The surface that the binder covered on this target, a bacterial transcriptional regulator of the BadM/Rrf2 family, was a helical patch of leucines and alanines, edged by charged side chains and neighboring loops.

Target sequence: MRMTLHTDYALRMLIYVAARQNGVCTVNDVAKAYGLSRNHLLKVAQTLRDLGLVETTRGRAGGIRLAKPPAEIAIGALVRATEEDFSLAECMQANGRACAISPACRLKGMLHEALAAFLTVLDKYTLADIIQNKAVLGSLLRIDAQAA

Starting sequence of the binder, a helical minibinder of 93 residues: GEELERFEKAVERMIELYRELKRKYGEKLELSEEDEERIRRELEEVRRRLGKYALRIMFYYIAAGRQGGAEGYIRKLKELREKVRRKRRRAEQ

A model of the two together, with the target as the first chain:
Amino acid sequence: MRMTLHTDYALRMLIYVAARQNGVCTVNDVAKAYGLSRNHLLKVAQTLRDLGLVETTRGRAGGIRLAKPPAEIAIGALVRATEEDFSLAECMQANGRACAISPACRLKGMLHEALAAFLTVLDKYTLADIIQNKAVLGSLLRIDAQAA
Amino acid sequence: GEELERFEKAVERMIELYRELKRKYGEKLELSEEDEERIRRELEEVRRRLGKYALRIMFYYIAAGRQGGAEGYIRKLKELREKVRRKRRRAEQ
């Protein structure tokens, strides 16, 4: 089982934005920090904005910032919403696995059991849990105004 | 606009559906297949009438409520409703 690049980049962008001292960065900042395509990250930023997890502003001080506290950003829900093939699409099918819409999941088969376990573990975490050491993350991600 | 009003109404219908299901099944929401399908139909209506975008937003909030039992779903959907209401008030001013 493998997460898509879109979901992975969404997690990375959230981590980077949350680690910024002022809480604001540009897509280009994220792209430079991770060595990723700016065009891909623009699509990711739009997804996160659509979900209400980031906000964008225009102007000289413009950029991306979190739209809600890190403790309110559920990792499992993010993965479920961005991994359409194995979560959203499966939930919408007739007789599909309804684990997202009901806590009482009807698990069938070894592979469905494994997927449910994976998502259930992620449901225990928020962005706050991932970024507990912002100072170390800031250093490792080279969050520095001089890079502009 | 009218799309935000429609979305708010869809969120309201989903809140009421989860309240009804909570009354019927309790916090564990051990839903019958028929009642699971009721939730799916509401989500499909959001997709059809308001687009994949609105569906993805609502699905996120539903999924985020999963760990809190039936009340968790209701609480998260109320959070979404308030977000939509704030956007509507700003659009009217």

Every complex described here was modelled, and every binding outcome was predicted from those models, not measured. In the starting design, the binder's third helix lay across the patch, while residues earlier in its chain reached the target's stretch from Cys91 to Arg106. Each step made one or two substitutions in the incumbent, meaning the best design up to that point.

The first step made Glu27→Lys and Glu30→Lys in a binder loop, where Glu27 grazed the target's Pro103 and Glu30 rested on its Ala104. The double charge reversal seemed to hurt predicted binding, and the starting design stayed. The variant could not be placed on the target with confidence, so its contacts offered no explanation.

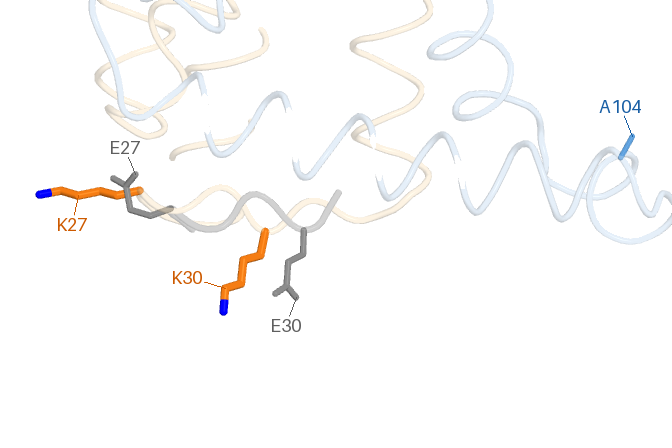
Glu30→Lys and Glu27→Lys near target Ala104, with old side chains in gray, new ones in orange and the target in blue. These views use one predicted model apiece and draw its polar contacts as dashes; the text goes by what most predictions agree on, which may be fewer bonds.

Step two tried Ile62→Tyr in helix 3, where the isoleucine sat against target Ile101. This substitution weakened predicted affinity and was dropped. No dependable binding arrangement emerged, though a long aromatic side chain with a polar tip may have been a poor fit for that compact aliphatic contact.

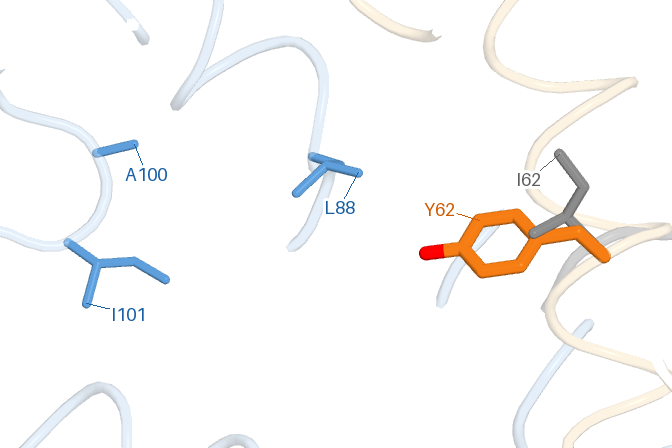
Ile62→Tyr with target Leu88, Ala100 and Ile101.

Step three paired Leu43→His in helix 2 with Leu55→Lys in helix 3. The leucines had touched target Met92 and Leu88, respectively. With this pair, modelled binding weakened, and both leucines were retained. The binder's placement became uncertain, plausibly because polar groups now faced greasy partners, but the two effects could not be separated.

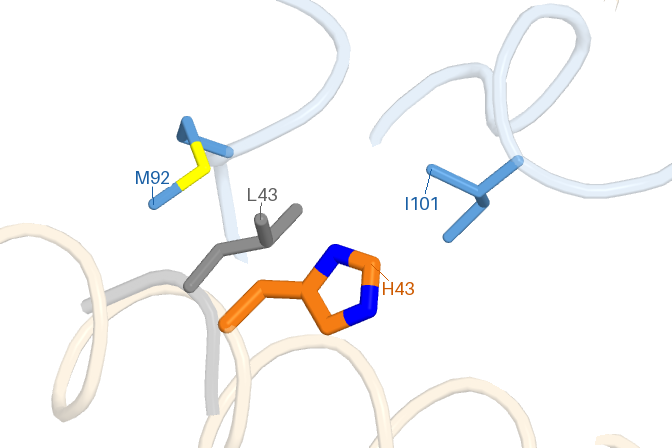
Leu43→His, overlaid on the earlier design's pose, with target Met92 and Ile101.

Step four made Phe59→Arg and Ala64→Leu in helix 3. The phenylalanine had nestled among target Arg80, Leu88, Cys91 and Ala100, while the alanine only just reached target Ala74 and Ala77. With both substitutions in place, the target was predicted to be engaged better than by the starting design, and the variant became the incumbent.

Arg59 hydrogen-bonded to the backbone of target Arg80 and Glu83, and Leu64 settled against target Ala77. The whole binder also shifted. Its Arg56 gained a hydrogen bond to target Thr47 and its Arg66 leaned on target Arg80, while its Tyr18 and Leu29 lost their hold on target Ile101 through Pro103. Arginine suits exposed backbone carbonyls and leucine can bury more surface than alanine, so either substitution, or the shift itself, may have supplied the gain.

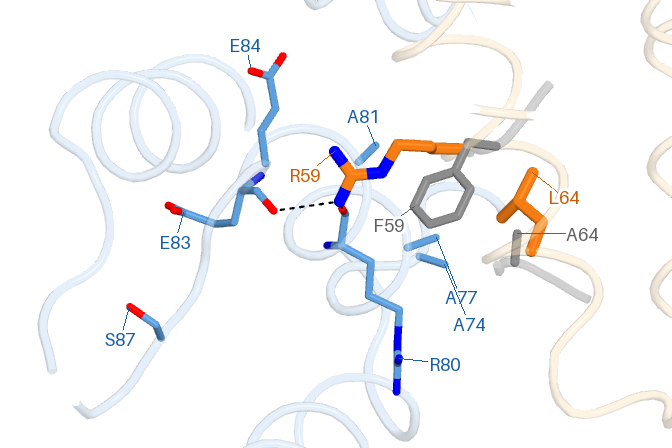
Phe59→Arg and Ala64→Leu with target residues including Ala77, Arg80 and Glu83.

Step five tried Ile57→Lys in helix 3, where the isoleucine lay against target Asp50. Swapped into the incumbent, lysine did not appreciably alter predicted binding, and isoleucine stayed. Lys57 merely brushed target Asp50 and Leu51, forming no salt bridge, while binder Leu55 picked up a contact with target Glu84. Placing opposite charges near each other was evidently not enough to make them pair.

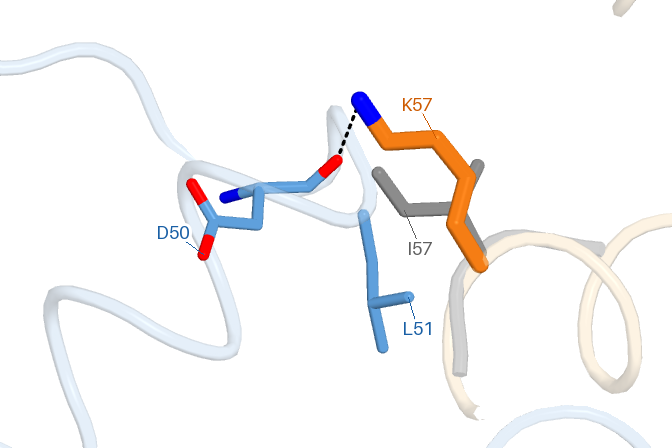
Ile57→Lys with target Asp50 and Leu51.

Step six combined Arg66→Tyr, at the end of helix 3, with Gln67→Ile in the following loop. Arg66 had formed a salt bridge with target Asp123 while lying against the like-charged target Arg80, and Gln67 had also touched that aspartate. The pair seemed to hurt modelled binding badly and was discarded. No reliable pose was found; stripping the aspartate of its polar partners was a possible cause.

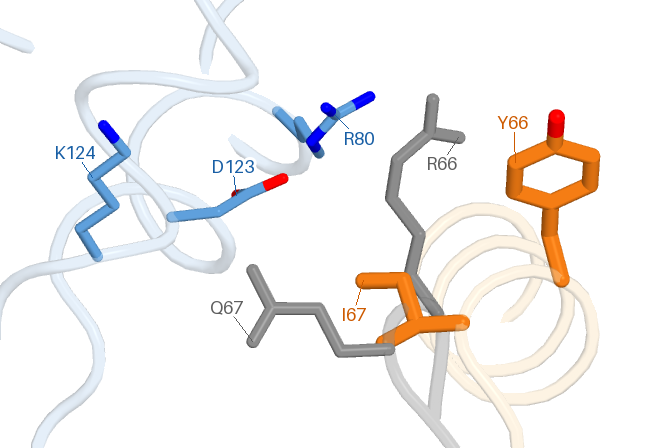
Arg66→Tyr and Gln67→Ile, overlaid on the earlier design's pose, with target Arg80, Asp123 and Lys124.

Step seven made Tyr60→Thr and Ala63→Phe in helix 3. Tyr60 had covered the target's nonpolar patch of Leu51, Leu53, Ala77, Leu78 and Ala81, and Ala63 had fitted against target Ala77 and Arg80. These substitutions sharply weakened predicted affinity, so the incumbent stood. The complex was left ill defined. Threonine may have been too short to cover the patch, phenylalanine too large for the alanine's space, or both.

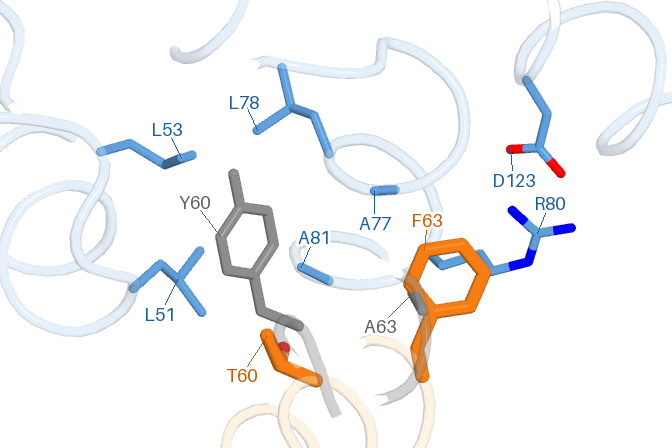
Tyr60→Thr and Ala63→Phe with target residues including Leu51, Leu53, Ala77 and Arg80.

Step eight joined Ile57→Arg to Ala63→Glu, replacing the side chains that met target Asp50 and target Ala77 and Arg80, respectively. With these two, computed binding weakened greatly, and neither was kept. The model gave no trustworthy placement. Since position 57 had tolerated lysine, suspicion fell more on forcing a carboxylate into close quarters at 63, although that substitution was not tested alone.

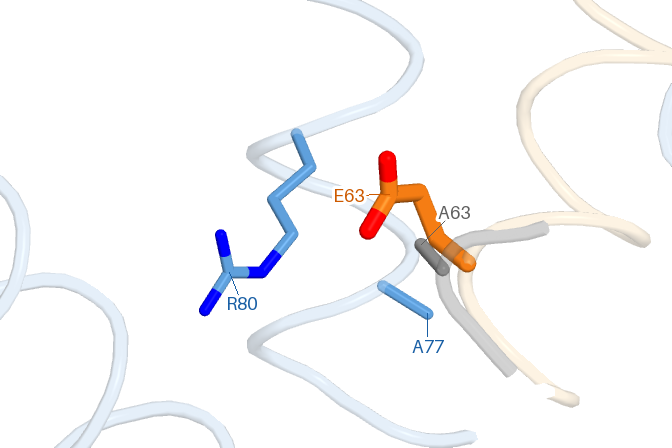
Ala63→Glu with target Ala77 and Arg80.

Step nine exchanged basic residues through Arg59→Lys in helix 3 and Lys83→Arg in helix 4. Arg59 had bonded to the backbone of target Arg80 and Glu83, while binder Lys83 had skimmed target Asp50, Leu51 and Gly52. With the exchange in place, the target was predicted to be engaged better than by the incumbent, and both substitutions were carried forward.

Lys59 kept the hydrogen bond to the backbone of target Glu83 and lay against target Ala81. Binder Arg83 made a new hydrogen bond to the backbone of target Asp50. Arginine's longer reach may have secured that edge of the site, but the credit belonged to the pair.

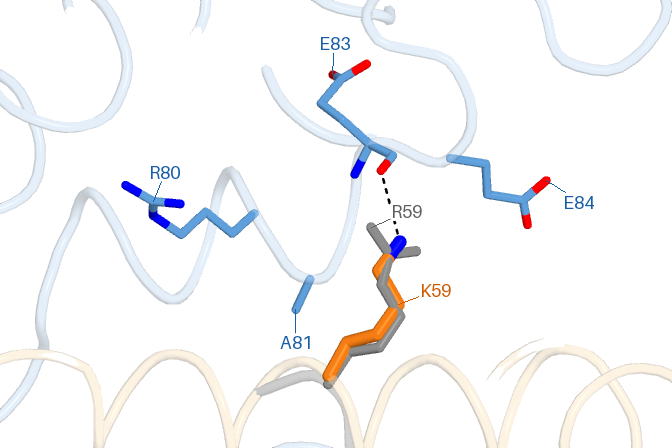
Arg59→Lys with target Arg80, Ala81, Glu83 and Glu84.

Step ten made Ile57→Lys and Arg66→Pro, replacing the isoleucine beside target Asp50 and the arginine that bridged to target Asp123. Introduced into the incumbent, they severely impaired predicted binding and were rejected. No convincing complex formed. The lysine had been about neutral earlier, so proline was the likelier cause, since it cannot make the salt bridge and tends to disrupt a helix.

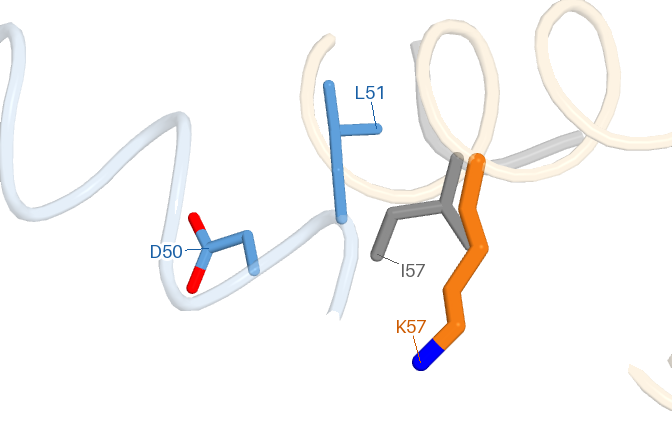
Ile57→Lys beside target Asp50 and Leu51.

Step eleven tested Gln67→Lys alone. In the incumbent, this loop glutamine hydrogen-bonded to the backbone of target Asp123. The substitution seemed to hurt predicted binding a great deal, and glutamine remained. The binder's position could not be established, but added positive charge near target Arg80 and Lys124 may have outweighed any attraction to the aspartate.

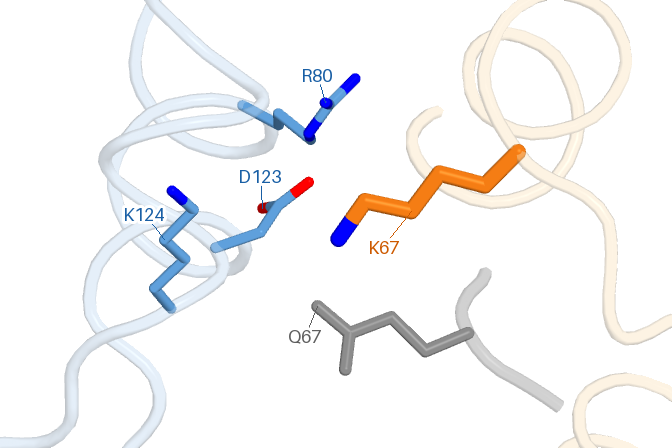
Gln67→Lys, overlaid on the earlier design's pose, with target Arg80, Asp123 and Lys124.

Step twelve combined Ile57→His with Ala63→Ile, again altering the contact with target Asp50 and the fit against target Ala77 and Arg80. The combination greatly weakened expected affinity and was set aside. There was no firm pose to inspect. A branched side chain at 63 could have held the helices apart, consistent with the other enlargements tried there, though the histidine may have contributed.

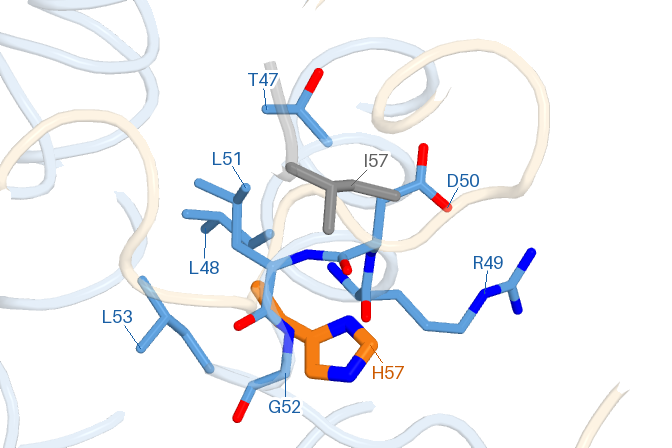
Ile57→His, overlaid on the earlier design's pose, with target Thr47 through Leu53.

Step thirteen made Tyr53→Arg near the beginning of helix 3, where the tyrosine by then had only a glancing contact with target Asp50. With arginine, predicted binding improved greatly, and this variant took over as incumbent. Arg53 formed a salt bridge with target Asp50 and lay along target Gln46. Its long, flexible side chain probably turned a marginal contact into a well-placed charge pair, something lysine at binder position 57 had not achieved with the same aspartate.

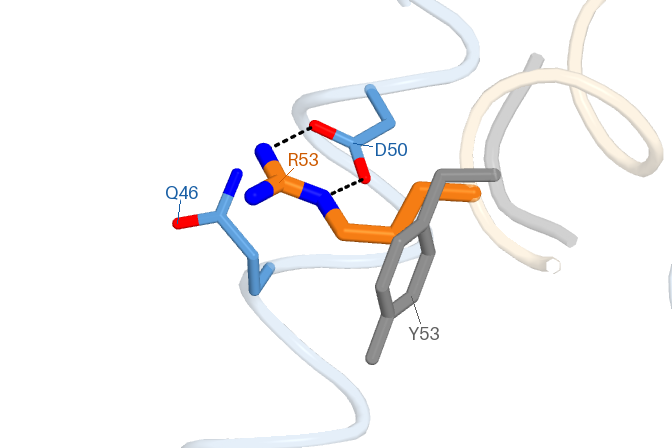
Tyr53→Arg with target Gln46 and Asp50.

Step fourteen paired Arg66→Glu with Arg83→Lys. Arg66 had bridged to target Asp123 from beside target Arg80, and binder Arg83 had bonded to the backbone of target Asp50. With this pair in place, the modelled target was engaged less well than by the incumbent, and both arginines stayed. Glu66 formed a salt bridge with target Arg80 but sat near target Asp123, trading one like-charge neighbor for another. Lys83 lost the backbone hydrogen bond. Either difference could have accounted for the decline.

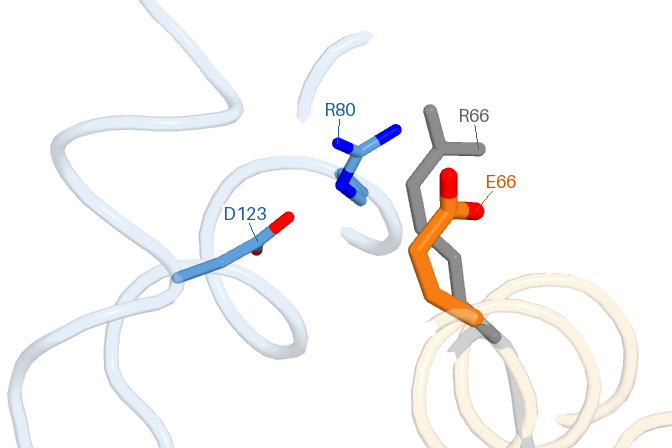
Arg66→Glu with target Arg80 and Asp123.

Step fifteen made Ile57→Asn and Gln67→Asp. The isoleucine had rested on target Asp50, and in this incumbent the glutamine only lightly touched target Asp123. Swapped in together, the substitutions strongly impaired computed binding and were not kept. Asn57 gained a hydrogen bond to the backbone of target Asp50, while Asp67 held no consistent contact. Repulsion from target Asp123 was conceivable, but the contacts did not explain so large a loss.

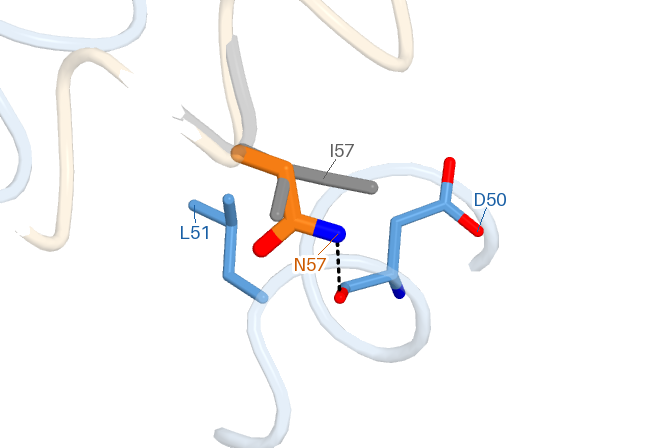
Ile57→Asn with target Asp50 and Leu51.

Step sixteen tried Arg53→Glu, at the residue that lay along target Gln46 and paired with target Asp50. The reversal seemed to hurt predicted binding, and arginine was retained. Glu53 scarcely reached the aspartate and the salt bridge was gone, supporting the inference that this position benefited from positive charge.

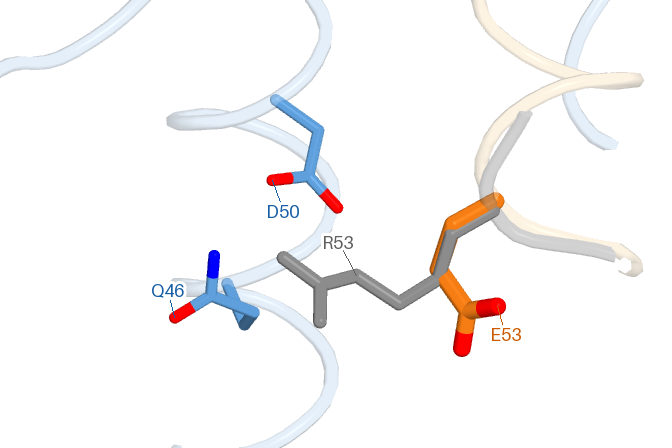
Arg53→Glu with target Gln46 and Asp50.

The best design overall was the incumbent from step thirteen: GEELERFEKAVERMIELYRELKRKYGEKLELSEEDEERIRRELEEVRRRLGKRALRIMKYYIALGRQGGAEGYIRKLKELRERVRRKRRRAEQ

It differed from the start by Tyr53→Arg, Phe59→Lys, Ala64→Leu and Lys83→Arg. Its predicted binding was far better than that of the starting design, and its interface was modelled with confidence.

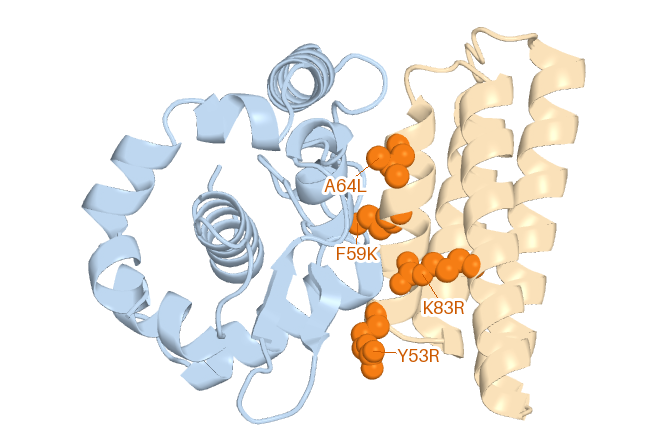
The whole final complex, with the target in pale blue, the binder in pale orange and the side chains that differ from the start as orange spheres.

The predictions favored an interface carried by helix 3, with a nonpolar center and basic flanks. At the center, the binder's aromatic Tyr60 covered the target's leucine and alanine patch, with a small Ala63 and an aliphatic Leu64 against target Ala77. On one flank, arginine at binder position 53 paired with target Asp50, the clearest gain from a single substitution. Binder Ile57 and Arg83 met the same aspartate, and binder Arg56 bonded to target Thr47. Elsewhere around the patch, long basic side chains served well, with binder Lys52 reaching target Glu84, Lys59 the backbone of target Glu83, and Arg66 target Asp123. Neutral glutamine fared best at binder position 67.

The predictions directly disfavored glutamate at binder position 53, lysine at 67 and, in the starting design, tyrosine at 62. On the less certain evidence of paired substitutions, they also argued against shrinking Tyr60, enlarging Ala63, or giving up the arginine at 66, particularly for proline.